Biochemist: An arginine lies among the hydrophobic side chains of this site on acireductone dioxygenase from Cryptococcus neoformans, and our binder is a nanobody.

The target is: MKAYIYDDKPGDQRLPHDTGIDIPEPTLAKLGVVYQRIPIDSEGAWESKIDEFAKERGYKNRDRITVTREGLGEAYEEKIKSFFDEHLHEDEEIRYILAGSGYFDIRGAEGVHEEQWIRIALEAGDLIVLPAGIYHRFTVDSANTITAMRLFQDEPKWTPYSRKADGTDKLGSRDKYLETVRVGVTA

The starting nanobody is: QLQLQESGPGLVKPSETLSLTCTVSGGSVLSADAAWGWIRQPPGKGLEWIGDIYFDRGTDYNPSLENRVTISVDTSKNQFSLKLSSVTAADTAVYYCARRELLWGAGGGPDVRGQGTLVTVSS

This is the structural model for those sequences.
Amino acid sequence: MKAYIYDDKPGDQRLPHDTGIDIPEPTLAKLGVVYQRIPIDSEGAWESKIDEFAKERGYKNRDRITVTREGLGEAYEEKIKSFFDEHLHEDEEIRYILAGSGYFDIRGAEGVHEEQWIRIALEAGDLIVLPAGIYHRFTVDSANTITAMRLFQDEPKWTPYSRKADGTDKLGSRDKYLETVRVGVTA
Amino acid sequence: QLQLQESGPGLVKPSETLSLTCTVSGGSVLSADAAWGWIRQPPGKGLEWIGDIYFDRGTDYNPSLENRVTISVDTSKNQFSLKLSSVTAADTAVYYCARRELLWGAGGGPDVRGQGTLVTVSS
């Protein structure tokens, strides 16, 4: 898994936008990001490892999403733009990459690259958990294909709250997230 | 407008196979942005997810039911189906077919759900 500071330049969101400033996994952990590598083997051992991970964290539901030009047809370019809207959720966001590749961008917080975009390159076998209240966005890369498993608790709070909307910064889940990061930085 | 309609027998004998079909109109059953699935509501209980089928014909099933469940699709009829084998009285429920819009990074889109069909498991 590779992560780096995003360059903030205009242009195609699917390009790397790599400043060359690498972000190590311990820094992502300070932001509340959980990452694990579970390679997709031909014998299917990854399935039991995902089930074990889900059991440990209480994820009882799952589905799959595929983002491809073929699947989305003429709506593809509009759809990938909509996935790139900066937002937060009031629950964790869990993705296990089954095929293809793409980018999660996450916002830094006070004491950890505050307000910078950190781009995380994802590929098959990557398992990532974004905490409730973290601002983030998603895009495919230039290969224009990704398939991921989504994992959920029984009653997920999936509503995306756009950062542009009034009141998103004041949600209780946002305040709790920032306090968690603040405590972790000072510990 | 996308519409879903369940069809199939309302009465099934114990140990037999429950078989339902969902007919899709106003859209394609194999769009890659959706999961196509079955949920049920037993009397006096909440909704229970049964399983989904995707555009690539992959499936995800509720682990408690997976040994008894098959979901399949017939693209020529724009339909998908549920088979639940070895039924007991505990399988008596209102069965709904449903479409869930799959969006990356966002909550699910609007669910489209059929009106539901009661299936009673009884001698």
């Amino acid at each position: 898994m590779k992560a780096y500071i995003y360059d903030d330049k205009p242009g195609d969101q699917r390009l790397p936008h790599d400043t060359g400033i690498d972000i190590p996994e311990p820094t992502l952990a300070k932001l509340g990001v959980v990452y694990q590598r579970i390679p997709i083997d031909s014998e299917g051992a990854w399935e039991s490892k995902i089930d074990e991970f889900a059991k440990e964290r209480g994820y009882k539901n799952r589905d799959r999403i595929t983002v491809t030009r073929e699947g989305l047809g003429e709506a593809y370019e509009e759809k990938i733009k909509s996935f790139f809207d900066e937002h937060l959720h009031e629950d964790e966001e869990i993705r296990y990459i089954l095929a293809g590749s793409g980018y999660f961008d996450i916002r830094g917080a006070e004491g950890v690259h505050e307000e910078q975009w950190i781009r995380i390159a994802l590929e098959a076998g990557d398992l990532i958990v974004l905490p409730a209240g973290i601002y983030h966005r998603f895009t495919v890369d230039s290969a224009n294909t990704i398939t991921a498993m989504r994992l959920f608790q029984d009653e997920p709070k999936w509503t995306p709250y756009s950062r542009k909307a009034d009141g998103t910064d004041k949600l209780g889940s946002r305040d709790k997230y920032l306090e968690t990061v603040r405590v972790g930085v000072t510990a | 407008q996308l519409q879903l309609q369940e069809s199939g027998p309302g009465l099934v004998k114990p140990s037999e196979t429950l078989s339902l079909t969902c007919t899709v109109s106003g859209g394609s059953v194999l769009s890659a942005d959706a999961a196509w699935g079955w949920i049920r509501q037993p009397p006096g209980k909440g909704l229970e997810w049964i399983g989904d089928i995707y555009f690539d014909r992959g499936t995800d099933y509720n682990p408690s039911l997976e040994n008894r469940v098959t979901i399949s699709v017939d693209t020529s009829k724009n339909q998908f189906s549920l088979k639940l084998s070895s039924v007991t009285a505990a399988d008596t429920a209102v069965y709904y077919c449903a479409r869930r819009e799959l969006l990356w990074g966002a909550g699910g889109g609007p669910d489209v759900r059929g009106q539901g069909t009661l299936v009673t498991v009884s001698s």

How do they meet?

Structural biologist: Numbering sequentially along each chain, without an antibody scheme, that arginine is target Arg95. The binder's CDR3 puts Trp104 against it, in a pocket lined by target Ile65, Phe83, Phe104, Phe138, Ile146 and Ala148. CDR2 lies along the target strand around Arg64, and CDR1's Asp33 pairs with target Lys79. All structures and outcomes here are computed, with no affinity measurements behind them.

Biochemist: We compare each round with the best design so far, the reference. What does Ala106 to Gln do in CDR3?

Structural biologist: It is predicted to be harmless but no help, so the reference stays. Glutamine touches target Pro160 as alanine does, and an added backbone hydrogen bond to target Arg150 brings no evident benefit.

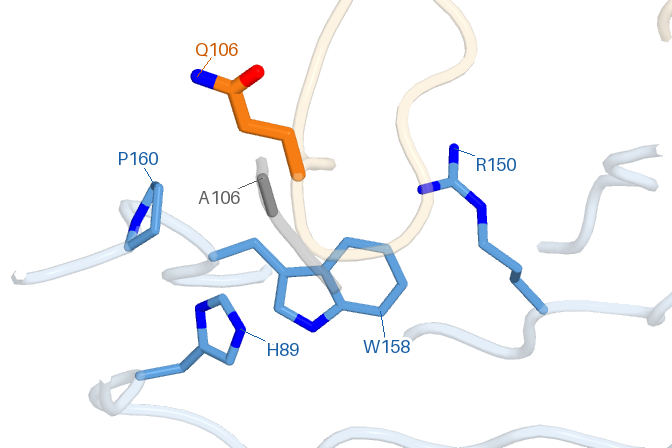
Ala106 to Gln, with the old side chain gray, the new one orange, and target His89, Arg150, Trp158 and Pro160 blue. Here and below, any dashes link polar atoms that lie close in one sampled model; the text follows the consensus of the predictions, so the two can differ.

Biochemist: And Tyr54 to Asp, in CDR2?

Structural biologist: Predicted binding is weaker. Tyrosine rests on target Asp63 and Arg64 and hydrogen-bonds to the latter's backbone, whereas aspartate cannot be placed reliably. Losing the ring and bringing a negative charge near Asp63 may both matter.

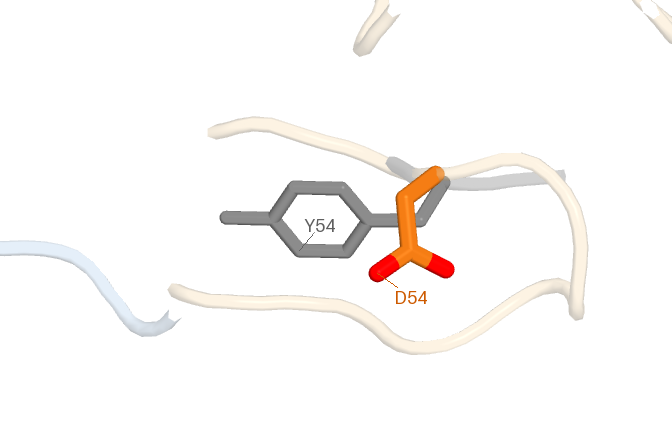
Tyr54 to Asp, with the old binder laid onto the new pose and no target residue near enough to draw.

Biochemist: What about Gly107 to Pro?

Structural biologist: That gives a better predicted binder, our new reference. Glycine only grazes target Trp158, while proline sits against it and may also stiffen CDR3. Meanwhile, binder Asp56 takes over from Asp60 in a salt bridge to target Arg64.

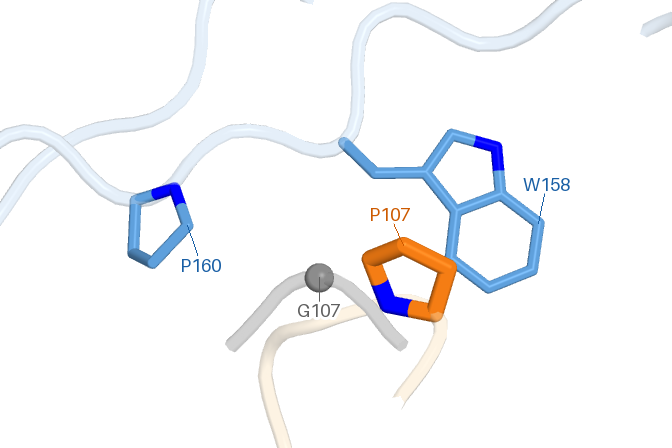
Gly107 to Pro, beside target Trp158 and Pro160.

Biochemist: Next door, Ala106 to Trp?

Structural biologist: It is expected to hurt, so alanine stays. Both residues touch target Pro160 and bond through their backbone to target Arg150. The bulk finds no new partner, and binder Asp33 loses its salt bridge, which may explain the cost.

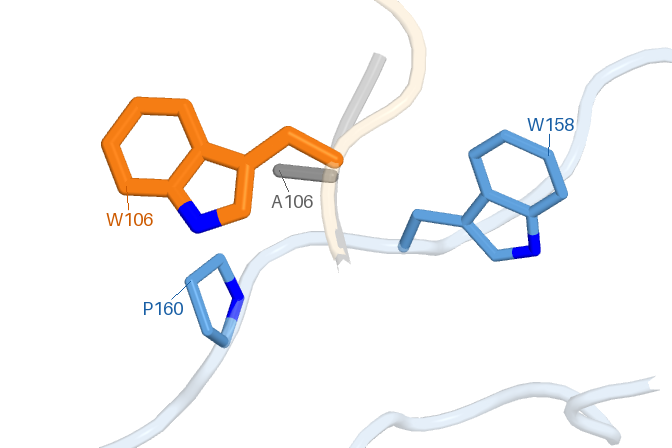
Ala106 to Trp, beside target Trp158 and Pro160.

Biochemist: How does Trp104 to Leu fare?

Structural biologist: Predicted binding is far weaker, and the change is dropped. Tryptophan spans the pocket, its backbone bonding to target Arg95 and Arg150. With leucine, no trustworthy pose emerges. It is hydrophobic too, but probably too small for this space.

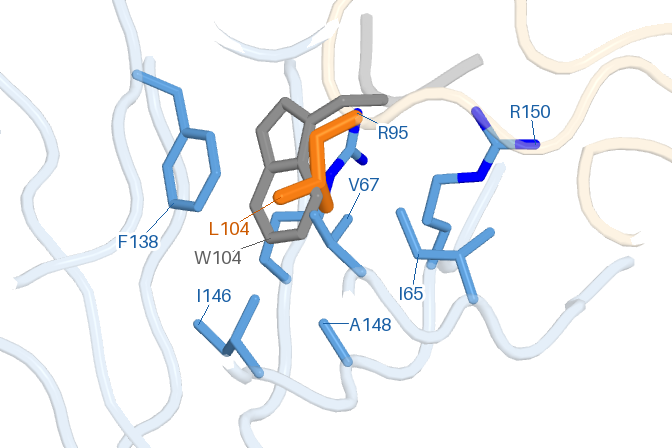
Trp104 to Leu, among target Ile65, Val67, Arg95, Phe138, Ile146, Ala148 and Arg150.

Biochemist: And Trp104 to Tyr?

Structural biologist: It makes a poorer predicted binder, so tryptophan remains. Tyrosine gives up the pocket contacts to lie against target Ser82 and Pro160, hydrogen-bonding to the serine. An aromatic ring alone seems insufficient.

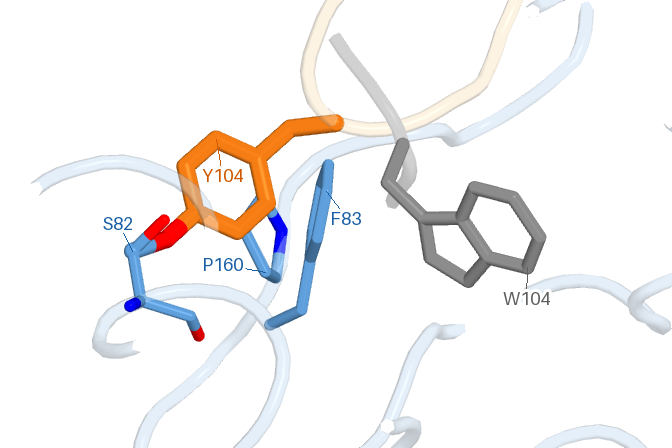
Trp104 to Tyr, with the old binder laid onto the new pose, near target Ser82, Phe83 and Pro160.

Biochemist: In CDR1, what comes of Ala32 to Gly?

Structural biologist: It is predicted to be slightly helpful and joins the reference. Alanine's packing against target Thr66 and Gly71 gives way to backbone-to-backbone hydrogen bonds with both. Removing the methyl may let the chains approach more closely.

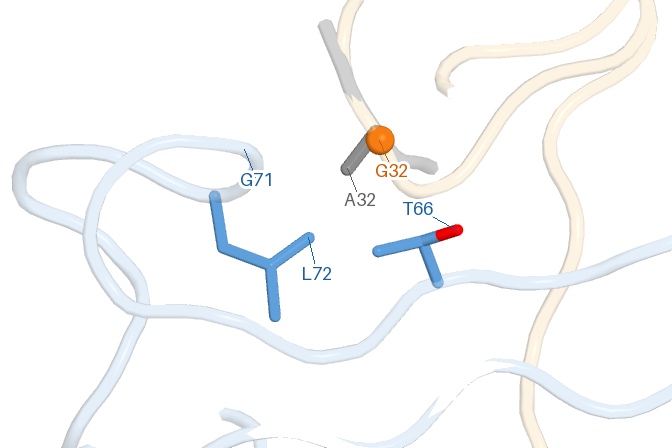
Ala32 to Gly, near target Thr66, Gly71 and Leu72.

Biochemist: Back in CDR3, Gly105 to Glu?

Structural biologist: Predicted binding is about the same, and the reference stands. Glycine's backbone bonds to target His89; glutamate touches and hydrogen-bonds to both target His87 and His89. However, it also nears target Glu93, and repulsion may cancel the gain.

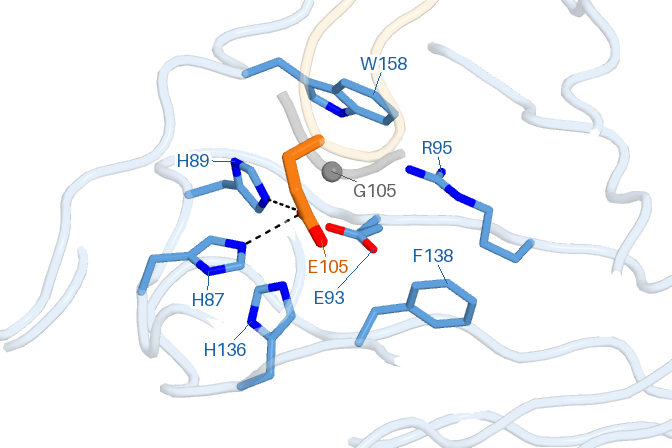
Gly105 to Glu, with target residues including His87, His89, Glu93 and Arg95.

Biochemist: What about Phe55 to Tyr together with Gly58 to Asp?

Structural biologist: The pair is predicted to be harmful, and neither is kept. Phenylalanine lies against target Thr66 and Gly71, but tyrosine merely brushes target Gly71 and Glu74. Glycine's faint contact with target Arg64 gives way to an aspartate with no stable partner. The pose shifts, and binder Gly32 loses its backbone bonds. Either change could be responsible.

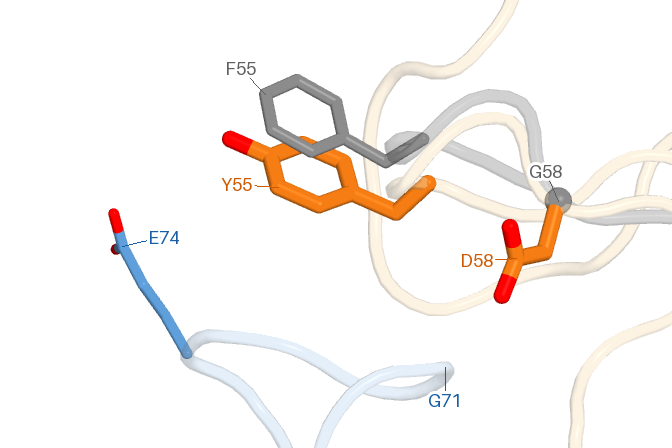
Phe55 to Tyr and Gly58 to Asp, with the old binder laid onto the new pose and target Gly71 and Glu74 drawn.

Biochemist: And Gly105 to Leu?

Structural biologist: Predicted binding is stronger, making this the reference. Leucine trades the backbone bond to target His89 for packing against target His87 and Pro160. Set beside glutamate, it suggests that filling this space pays when no negative charge comes along.

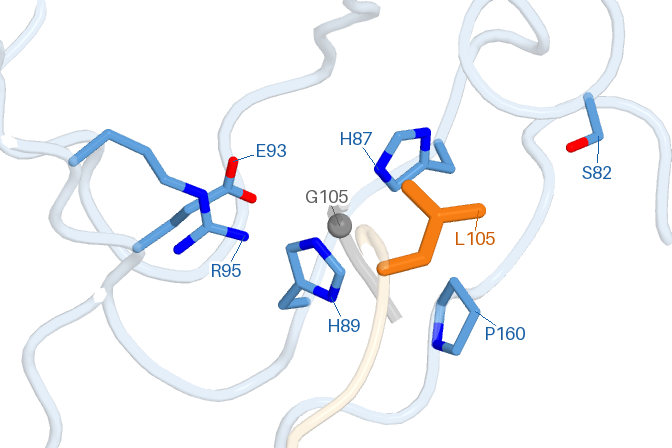
Gly105 to Leu, with target residues including His87, His89, Glu93 and Pro160.

Biochemist: What happens with Gly32 to Ala plus Leu103 to His?

Structural biologist: Together they are expected to help, and both carry forward. Histidine keeps leucine's backbone bond to target Arg150 and adds contact with the aromatic target Phe83. Alanine touches target Gly71 and keeps that backbone bond, losing the one to target Thr66. Since glycine was slightly favored earlier, histidine is a plausible contributor, but no round isolates it.

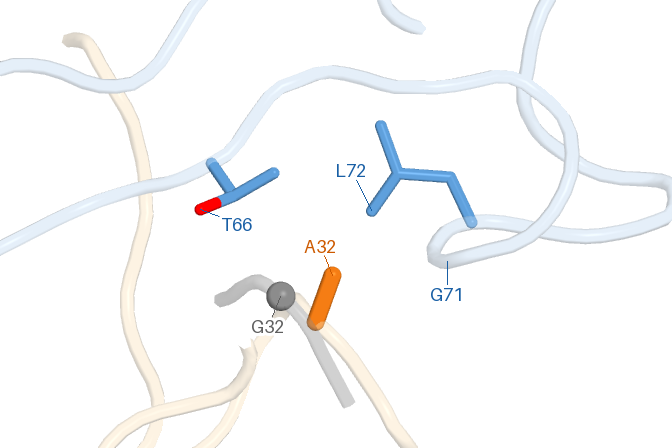
Gly32 to Ala, near target Thr66, Gly71 and Leu72.

Biochemist: How about Gly58 to Tyr?

Structural biologist: That is a poorer predicted binder, so glycine stays. Tyrosine leans on target Arg64, which glycine hardly reaches, but binder Tyr54, Asp56 and Asp60 lose their packing with target Asp63, Thr147 and Arg62, respectively. The ring may unsettle the rest of CDR2.

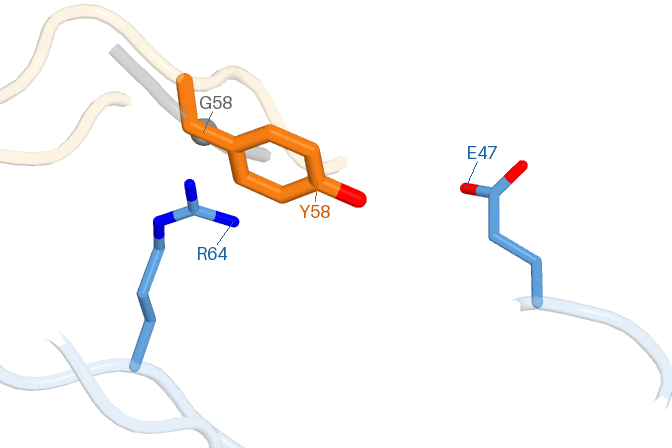
Gly58 to Tyr, near target Glu47 and Arg64.

Biochemist: And Asp60 to Asn?

Structural biologist: Predicted binding is slightly stronger, and the reference takes the change. Both residues rest against target Arg62, but asparagine also hydrogen-bonds to its backbone. Its amide can donate a hydrogen bond where aspartate cannot, which may explain the small gain.

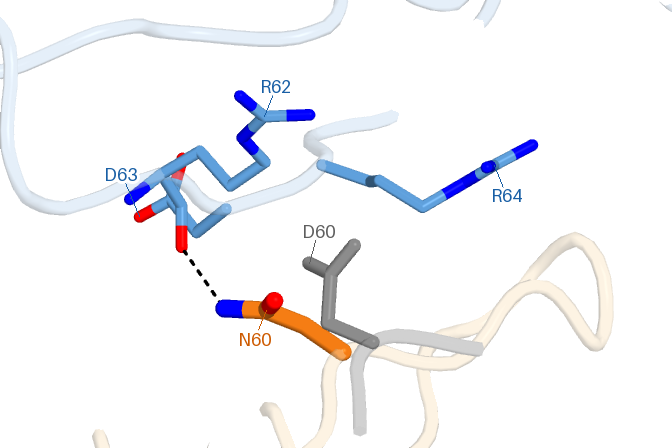
Asp60 to Asn, beside target Arg62, Asp63 and Arg64.

Biochemist: What of Gly58 to Glu with Pro107 to Gln?

Structural biologist: The combination is expected to hurt and is set aside. Glutamate makes fuller contact with target Arg64 than glycine does. Glutamine retains proline's contact with target Trp158 but loses target Phe152. Binder Asn60 also loses its hydrogen bond, and binder Leu105 leaves target Pro160. The two changes' effects cannot be separated.

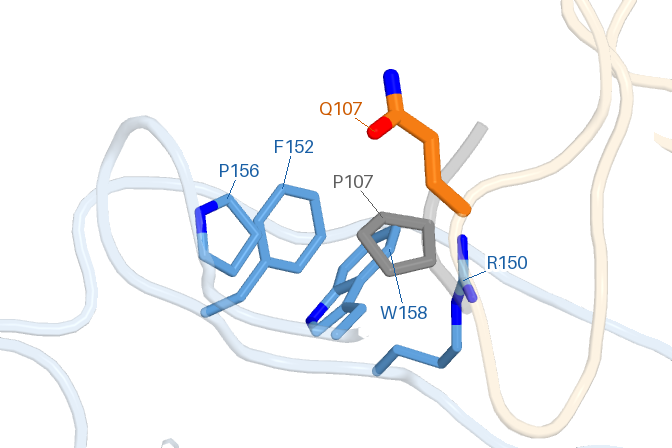
Pro107 to Gln, near target Arg150, Phe152, Pro156 and Trp158.

Biochemist: How does Trp104 to Tyr fare on this reference?

Structural biologist: It is again predicted to be harmful. This time tyrosine keeps target Ile65, Val67 and Phe83 and bonds to the backbone of target Thr66. But it misses tryptophan's other target partners, including Arg95, Phe104 and Phe138, so it seems to fill only part of the pocket. Binder Asp33's salt bridge also goes.

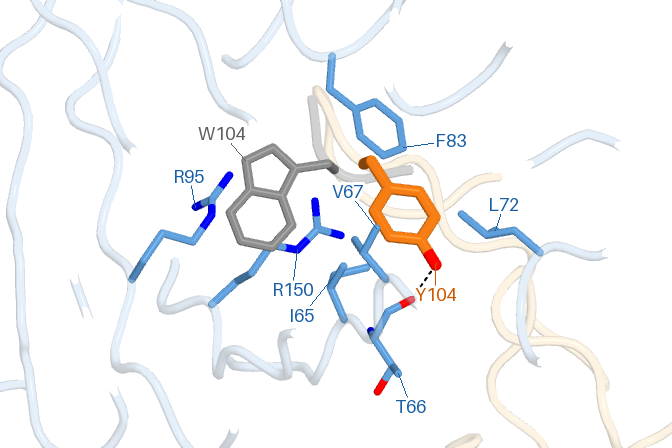
Trp104 to Tyr, among target Ile65, Thr66, Val67, Leu72, Phe83, Arg95 and Arg150.

Biochemist: Which design comes out best overall?

Structural biologist: The one carrying Asp60 to Asn, Leu103 to His, Gly105 to Leu and Gly107 to Pro, with position 32 back at alanine. It is a far better predicted binder than the start, and its interface is modelled with confidence.

Its sequence is: QLQLQESGPGLVKPSETLSLTCTVSGGSVLSADAAWGWIRQPPGKGLEWIGDIYFDRGTNYNPSLENRVTISVDTSKNQFSLKLSSVTAADTAVYYCARRELHWLAPGGPDVRGQGTLVTVSS

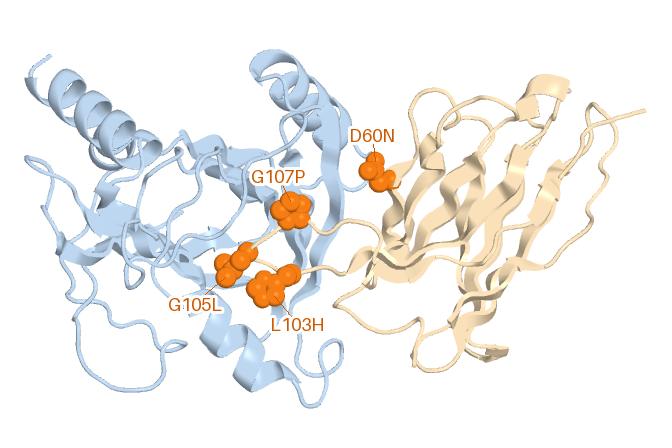
The final complex, with the target pale blue, the binder pale orange and side chains differing from the start as orange spheres.

Biochemist: So what does this target want from a binder?

Structural biologist: The predictions favor a CDR3 built around Trp104, whose broad ring system fills the pocket. Around it they favor nonpolar packing, with Leu105 on target His87 and Pro160, and Pro107 on target Phe152 and Trp158. Alanine suffices at 106, and His103 meets target Phe83, though its own contribution is uncertain.

Elsewhere in the binder, they favor a small residue at 32, an aromatic Tyr54 against the target strand and, slightly, a neutral amide at 60. The best design also keeps Phe55, Gly58 and the salt bridges from Asp33 and Asp56 to target Lys79 and Arg64.

They disfavor leucine or tyrosine at 104, tryptophan at 106, aspartate at 54 and probably side chains at 58, where only tyrosine is tried alone. An added contact is no guarantee of a predicted gain, especially when it meets a like charge or displaces its neighbors.